# A minibinder for a bacterial NadR/Ttd14 AAA domain-containing protein

The target is a bacterial NadR/Ttd14 AAA domain-containing protein.

Target sequence: MSAGEKRVLRVALFGTESTGKSSLAEKLAGHFGEPWSREYVREFWDEHGATIRGGDLDAIARGQVAGEDAAAAQAKRVVFHDTELLTNVLWADLLFPGECPAWVRTEAEARSRRMDVYLLCAADVPFAEDPQRVFRDDVERQRSAALWRRTLEERGLRFVEISGGWAEREARAIAAVAELLAK

Starting binder: SLREDLERYRQNIREALDRGYEVSLSDIAFFILLMENKYPDTEENQALFQEFRETAMEIMREAARRQ

This is the structural model for those sequences.
Amino acid sequence: MSAGEKRVLRVALFGTESTGKSSLAEKLAGHFGEPWSREYVREFWDEHGATIRGGDLDAIARGQVAGEDAAAAQAKRVVFHDTELLTNVLWADLLFPGECPAWVRTEAEARSRRMDVYLLCAADVPFAEDPQRVFRDDVERQRSAALWRRTLEERGLRFVEISGGWAEREARAIAAVAELLAK
Amino acid sequence: SLREDLERYRQNIREALDRGYEVSLSDIAFFILLMENKYPDTEENQALFQEFRETAMEIMREAARRQ
């Protein structure tokens, strides 16, 4: 990229909510003074009587895309996405088997290729620091990280693993983004 | 057993939501994936997974109404 021309760096946060993924996305956006997009399914939930069916997957994915694109359009140097369409495909296939629309799969693959980096948020936060954790078994937490990592690895997608305590995670994520911005 | 693991997870979801913490659809989906890898793919277990999908969504819906 030439010195006089800049494009928006696209950073996706990836992992389960118990890893503090959404909070980290908000903190990164605040630190860099740049926009972020929230996971749309929560907004859909609130607007539709807290009910989600397989037939809603199309509208949820459209909302996710719209939110990502709106945030990217407002960005000057970097945009942070709290989740992205691969995440939608993942939970749709597990919660609503057989119902994920084909276009959502196609769009998820295409959009993942445009992400400059994924921040893979590991599930290694100690139980005492995360009282909302649903599992207590370290094996299950390790398998969680492995499954999310495998999703990215199988696609050859660029990622940085984010782990450790909350302060360490924030510092690591800031450093990773700052390094990419300096290139 | 699968039934016991599913009931324990439902209880943990309810406790987390009652304390005001978030539980995402991805968290629930991931739990299903782990349980599918742990237990054999039998007709009985598939019925337990389907029941779990339905009841987990109801718990999330109830918590949203209270907030």
């Amino acid at each position: 990229m030439s010195a006089g021309e800049k494009r928006v760096l696209r950073v996706a946060l990836f992992g389960t909510e118990s890893t503090g993924k959404s909070s980290l996305a908000e903190k990164l956006a605040g630190h860099f003074g740049e926009p972020w997009s929230r996971e749309y399914v929560r907004e859909f939930w609130d607007e539709h009587g807290a009910t989600i069916r397989g037939g809603d997957l199309d509208a949820i994915a459209r909302g996710q895309v719209a939110g990502e694109d709106a945030a990217a359009a407002q960005a000057k140097r970097v945009v942070f996405h709290d989740t992205e369409l691969l995440t939608n495909v993942l939970w749709a296939d597990l919660l609503f088997p057989g119902e994920c629309p084909a276009w959502v799969r196609t769009e998820a693959e295409a959009r993942s290729r445009r992400m400059d980096v994924y921040l893979l948020c590991a599930a290694d936060v100690p139980f005492a620091e995360d009282p909302q954790r649903v599992f207590r078994d370290d094996v299950e937490r390790q398998r969680s990280a492995a499954l999310w990592r495998r999703t990215l690895e199988e696609r050859g997608l660029r990622f940085v693993e984010i782990s450790g305590g909350w302060a360490e995670r924030e510092a690591r994520a800031i450093a990773a983004v700052a390094e990419l911005l300096a290139k | 057993s699968l039934r016991e693991d599913l009931e324990r997870y439902r209880q943990n979801i309810r406790e987390a939501l009652d304390r005001g913490y978030e539980v995402s659809l991805s968290d629930i989906a991931f739990f299903i994936l782990l349980m599918e890898n742990k237990y054999p793919d039998t007709e009985e277990n598939q019925a337990l997974f389907q029941e779990f999908r339905e009841t987990a969504m109801e718990i999330m819906r109830e918590a949203a109404r209270r907030q």

All structures here are computed, and every effect on binding is a prediction rather than a measurement.

## 1. Y9->M, Y21->T and R53->D

In the starting binder, Y9 rests on target V134 and F135, and Y21 on target P131. R53, in helix 3, hydrogen-bonds to the backbone of target L94 and lies against L95 and P97. With all three mutated, predicted binding is reduced. No reliable complex emerges, and the loss cannot be assigned to one mutation. The starting design remains the template, the sequence on which the next variant is built.

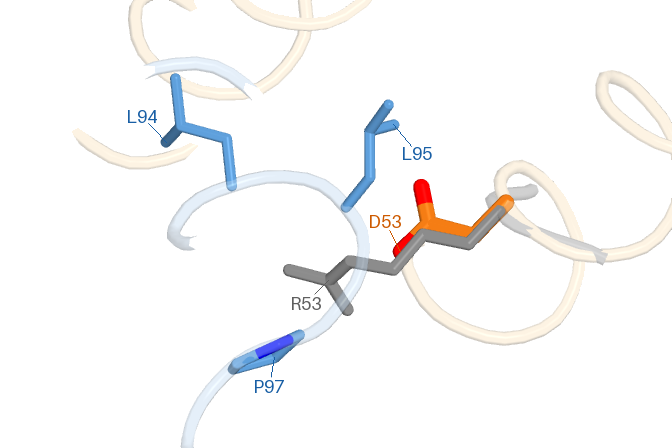
R53->D is overlaid on the starting pose near target L94, L95 and P97, with the old side chain gray, the new one orange and target residues blue. In every panel, a dashed line is a polar contact in that particular model; some don't hold up in repeat predictions, and the text doesn't count them.

## 2. M57->L

Binder M57, in helix 3, touches target L95. Leucine brings a large predicted gain, and this variant becomes the template. L57 lies against target F96, where a less flexible hydrophobic side chain may fit at a lower entropic cost.

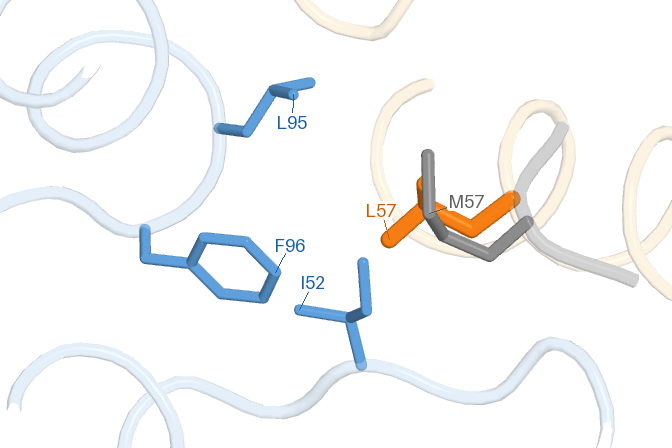
M57->L is shown with target I52, L95 and F96.

## 3. D5->Y

Binder D5, in helix 1, only grazes target R136. With tyrosine, computed binding goes down sharply. The binder's placement becomes uncertain, which so marginal a contact does not explain.

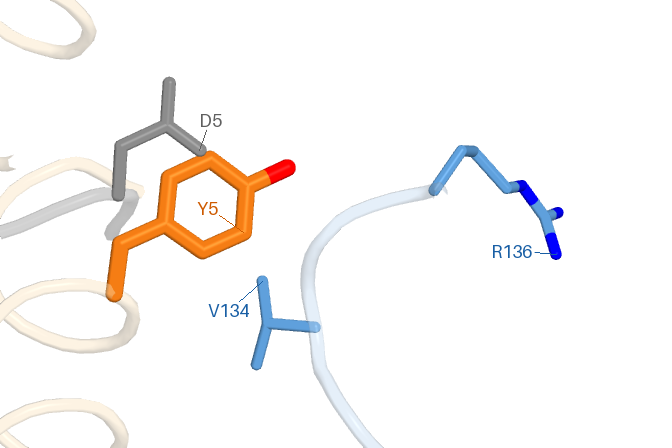
D5->Y appears beside target V134 and R136.

## 4. L33->Y

Binder L33, in helix 2, contacts target L94 and L147. Predicted binding is improved by tyrosine, which joins the template. Y33 keeps both contacts and adds a hydrogen bond to target R150, so the site seems to suit a nonpolar ring with a polar tip. Nearby, binder I32 gains target L95, and binder F30 exchanges target L90 for S144.

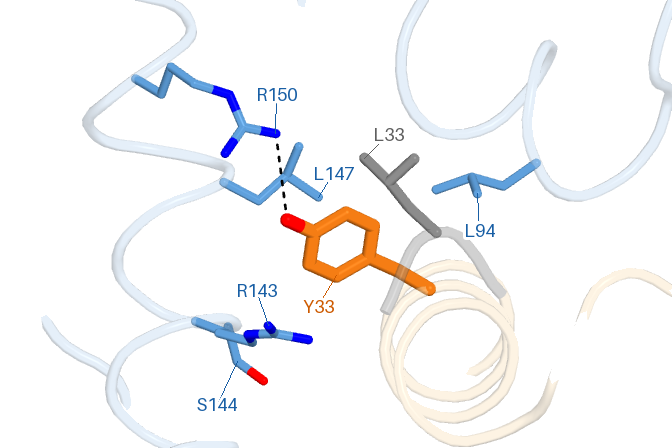
L33->Y is shown with target L94, L147 and R150.

## 5. R53->H

Binder R53 bonds to the backbone of target L94 while leaning on L95 and P97. Histidine is predicted to be strongly deleterious, and no dependable binding mode remains. Its short ring probably cannot combine arginine's reach and packing.

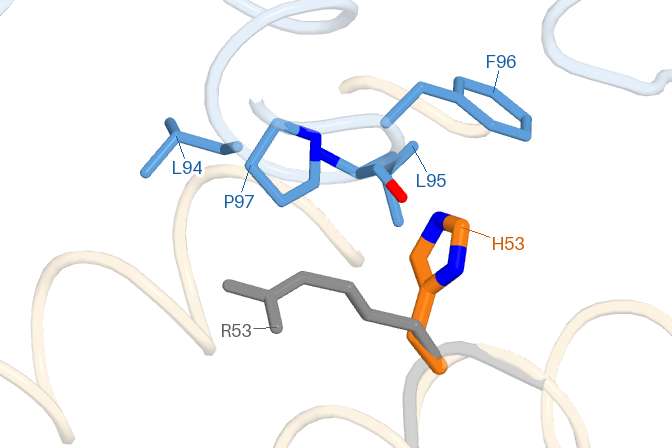
R53->H is overlaid on the template's pose beside target L94, L95, F96 and P97.

## 6. E22->L, L25->Q and A64->V

Binder loop residue E22 forms a salt bridge with target R42, close to the like-charged E17. Binder L25, in helix 2, nestles among target W45, I52, W91 and L95, while binder A64 brushes target A50. Together the mutations give a large predicted loss and a poorly defined complex. A polar amide in L25's hydrophobic pocket is a plausible cause, as is the missing salt bridge, but neither is isolated.

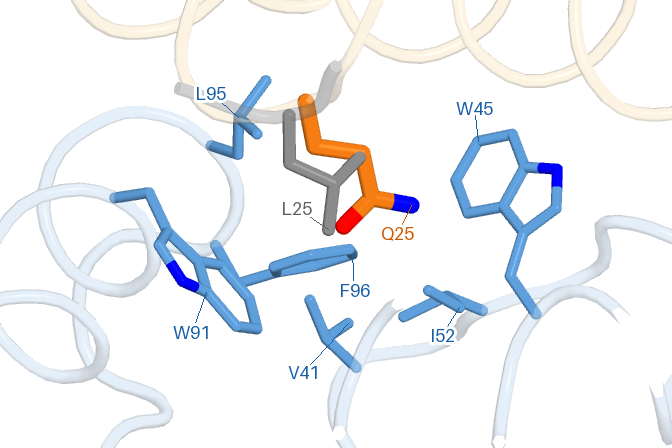
L25->Q is overlaid on the template's pose among target W45, I52, W91 and L95.

## 7. Y33->I

Binder Y33 touches target L94 and L147 and hydrogen-bonds to R150. With isoleucine, predicted binding is greatly reduced, and the binder cannot be placed reliably. Leucine also lacks that hydrogen bond yet supports a complex, so isoleucine's beta-branched shape may suit the site or the helix poorly.

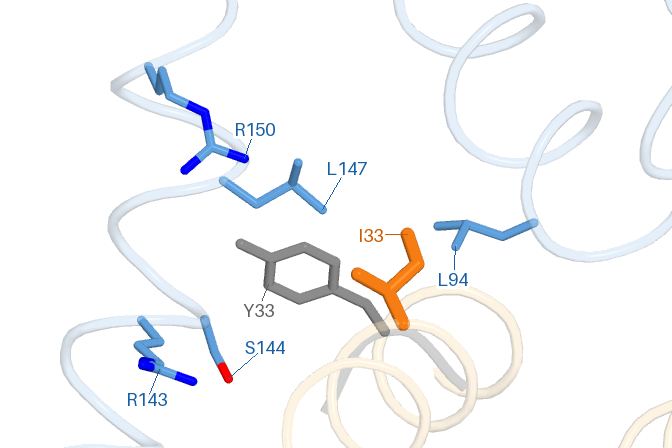
Y33->I is overlaid on the template's pose near target L94, L147 and R150.

## 8. Y21->E, S24->G and I28->V

In the binder's loop, Y21 now has no consistent partner and S24 skims target E17. Binder I28, in helix 2, contacts target L95. Computed binding goes up, and all three mutations enter the template.

The binder shifts, with E21 forming a salt bridge to target R133 while G24 and V28 keep the earlier contacts. The backbone of binder L25 gains a hydrogen bond to target E17, binder S26 meets target T16, and binder Y9 meets target V134. Binder E22 escapes the nearby charge of E17, though I32 loses target L95. Better overall seating may explain the gain, but no single mutation can be credited.

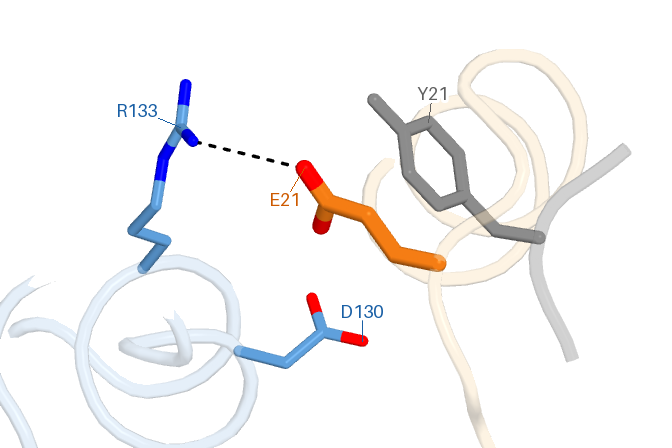
Y21->E is shown with target D130 and R133.

## 9. R53->M

Binder R53 still holds the backbone of target L94 and lies along L95 and P97. Methionine causes a large predicted loss, leaving no trustworthy arrangement. It offers a long nonpolar chain but no hydrogen-bond donor, suggesting that arginine's charged end matters.

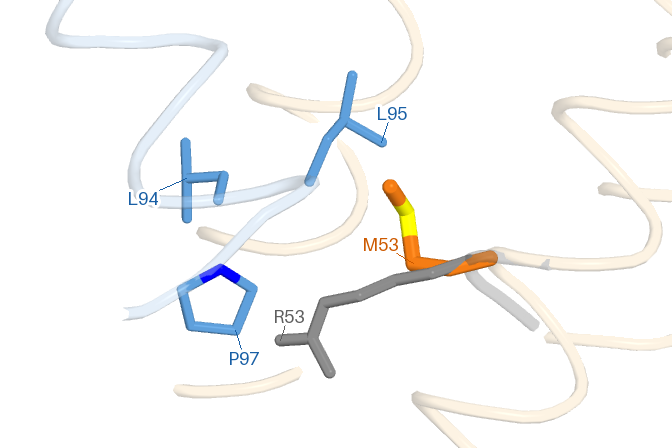
R53->M is overlaid on the template's pose by target L94, L95 and P97.

## 10. L57->D

Binder L57 rests on target F96. With aspartate, computed binding goes down steeply. The binder docks differently, with D57 making a salt bridge to target R133. The original hydrophobic site probably disfavors a carboxylate, and the new ion pair does not appear to compensate.

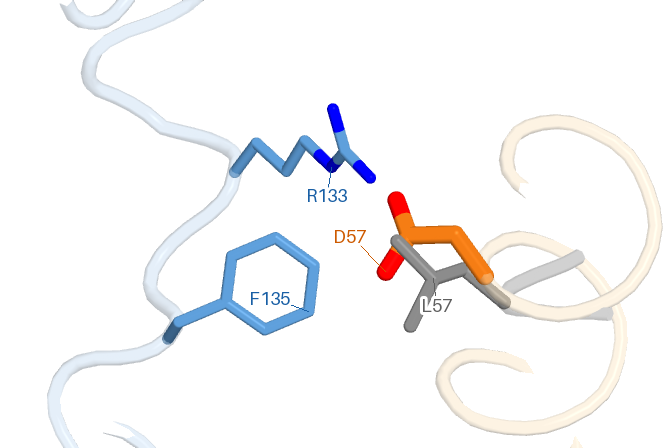
L57->D is shown near target R133 and F135, with the template overlaid on the variant's pose.

## 11. E21->R

Binder E21 pairs with target R133. Reversing its charge is predicted to be neutral, so the template keeps glutamate. R21 pairs with target D130 instead, apparently trading one salt bridge for a comparable one.

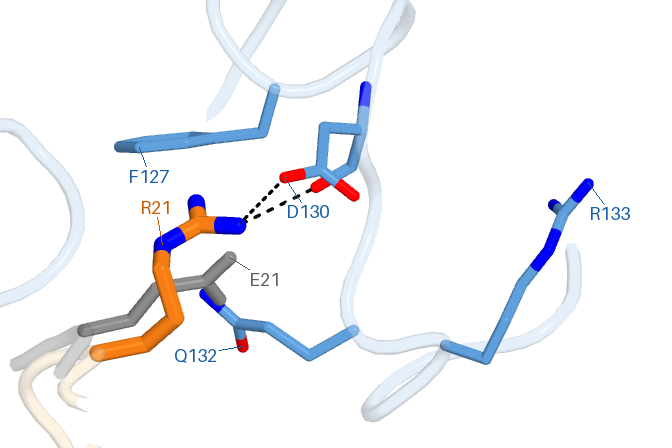
E21->R appears with target D130 and R133.

## 12. R19->M, A29->L and M60->E

Binder R19, in helix 1, lies near the like-charged target R133. Binder A29, in helix 2, fits against target W91, L94 and L95, and binder M60, in helix 3, against target W45. The combination is predicted to be strongly deleterious, and its docking is uncertain. Leucine may overfill alanine's space, or glutamate may spoil the tryptophan contact, but the effects cannot be separated.

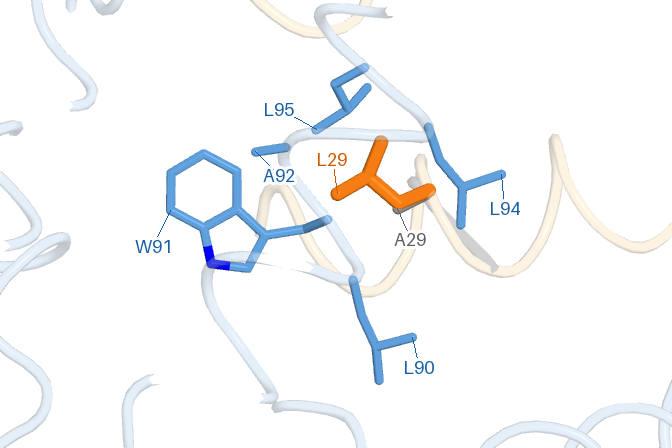
A29->L is overlaid on the template's pose among target W91, L94 and L95.

## 13. R65->F

Binder R65, near the end of helix 3, lightly contacts target G49 and T51. Predicted binding is essentially unchanged by phenylalanine, and the template stays. F65 lies on target G49, a peripheral contact that seems to add little.

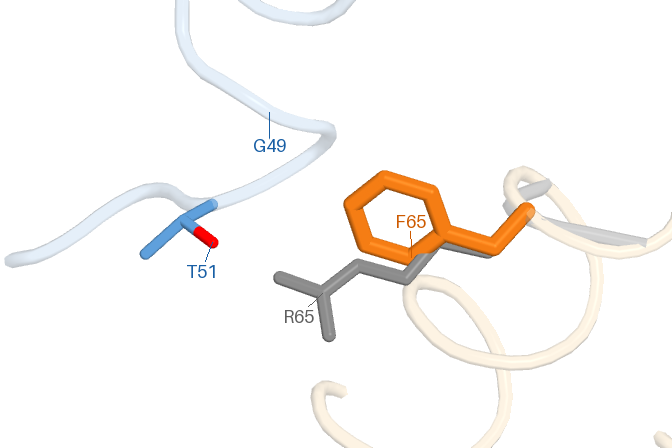
R65->F is shown beside target G49 and T51.

## 14. F30->Q

Binder F30, in helix 2, contacts target F135, R143, S144 and L147. Glutamine gives a predicted gain and is carried into the template. Q30 rests on target T16 and hydrogen-bonds to W148, while binder A29 loses target L95. A well-placed polar bond may be worth more here than aromatic bulk, perhaps helped by new packing between binder D27 and target T16.

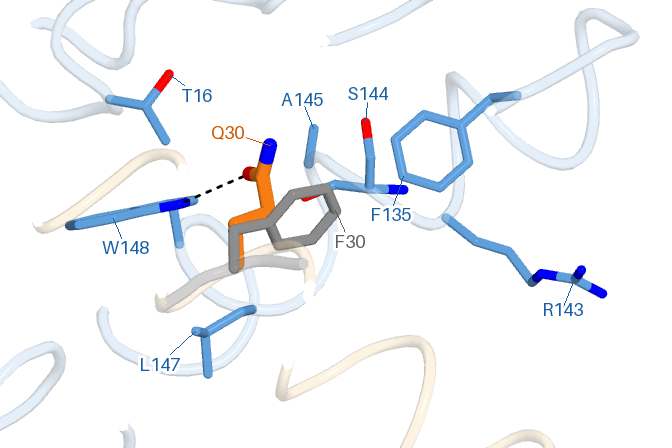
F30->Q is shown with target T16, F135, L147 and W148.

## 15. G24->Y, S26->V and R53->V

Binder G24 grazes target E17. Binder S26 touches target T16 and W148 and bonds through its backbone to E17, while binder R53 engages target L94, L95 and P97. With these mutations, predicted binding is reduced.

The binder shifts: Y24 just reaches target R42, V26 contacts target T16, W91 and W148, and V53 retains only target L95. Hydrogen bonds from binder positions 25, 26, 27 and 53 disappear, which probably outweighs the added packing, though each mutation's share is unknown.

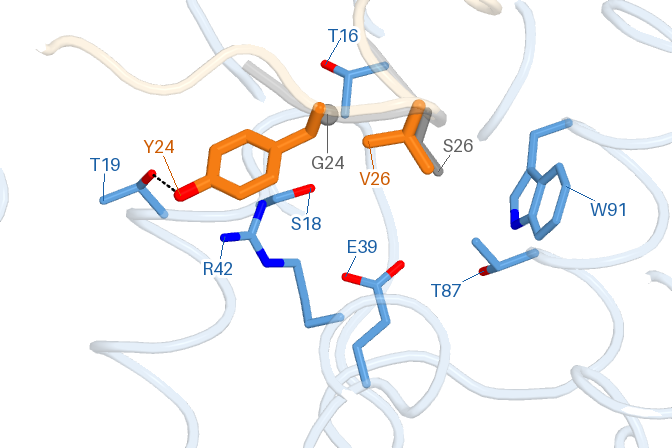
S26->V and G24->Y appear with target T16, R42 and W91.

## 16. R65->Q

In the current template, binder R65 hydrogen-bonds to target T51 and the backbone of G49. Glutamine is predicted to be neutral and is not adopted. Q65 scarcely reaches G49, suggesting that these bonds at the edge contribute little.

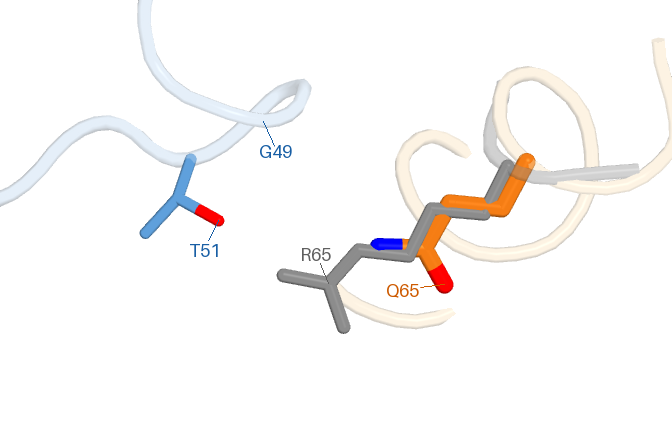
R65->Q is shown beside target G49 and T51.

## 17. E21->Y

Binder E21 no longer has a persistent target partner. With tyrosine, computed binding stays about level, and the template is retained. Y21 also finds no lasting contact, although binder K38 gains a salt bridge to target E140. This tolerance suggests that position 21 is dispensable in this template.

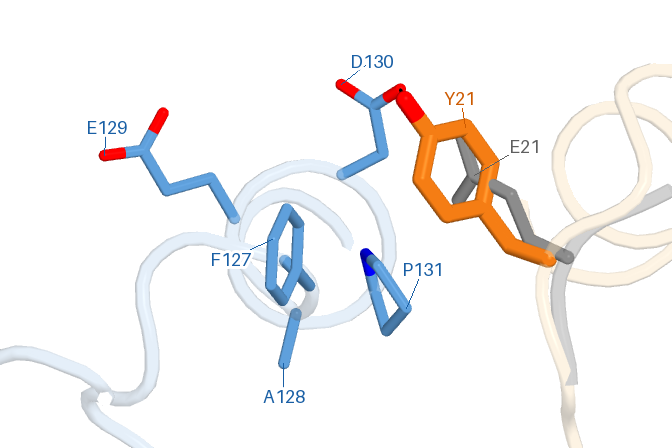
E21->Y appears near target F127, D130 and P131.

## What the predictions favor

The best design is variant 14, which carries Y21->E, S24->G, I28->V, F30->Q, L33->Y and M57->L and shows a large predicted gain over the start.

Final binder: SLREDLERYRQNIREALDRGEEVGLSDVAQFIYLMENKYPDTEENQALFQEFRETALEIMREAARRQ

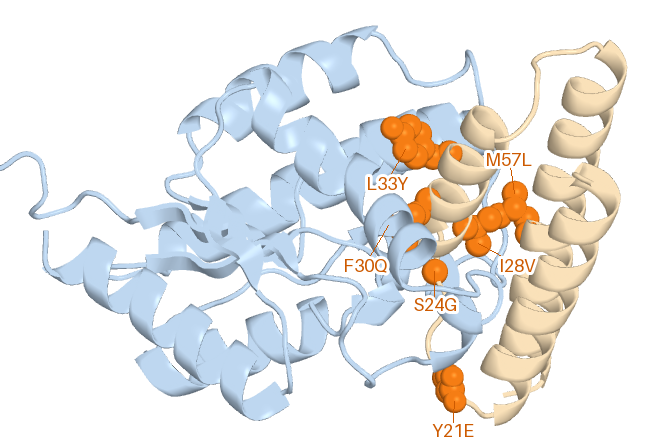
The final complex shows the target in pale blue and the binder in pale orange, with side chains that differ from the start as orange spheres.

The predictions favor a binder whose helices 2 and 3 cover the target's hydrophobic surface at W45, W91, L94, L95 and F96. Single mutations support leucine at binder position 57, tyrosine at 33 to pack and reach target R150, glutamine at 30 to bond with target W148, and arginine at 53 to reach the backbone of target L94.

Modelled contacts and combined mutations suggest, less firmly, hydrophobic residues at binder positions 25, 28 and 60 and a small one at 29. They also favor keeping binder E22 paired with target R42, and binder S26 and D27 seated against target T16, E17 and S18. Binder positions 21 and 65 tolerate varied chemistry.

The predictions disfavor aspartate at binder position 57, isoleucine at 33, replacement of R53 and, for unclear reasons, tyrosine at 5. Overall, they reward close nonpolar packing and central hydrogen bonds more than extra contacts at the rim.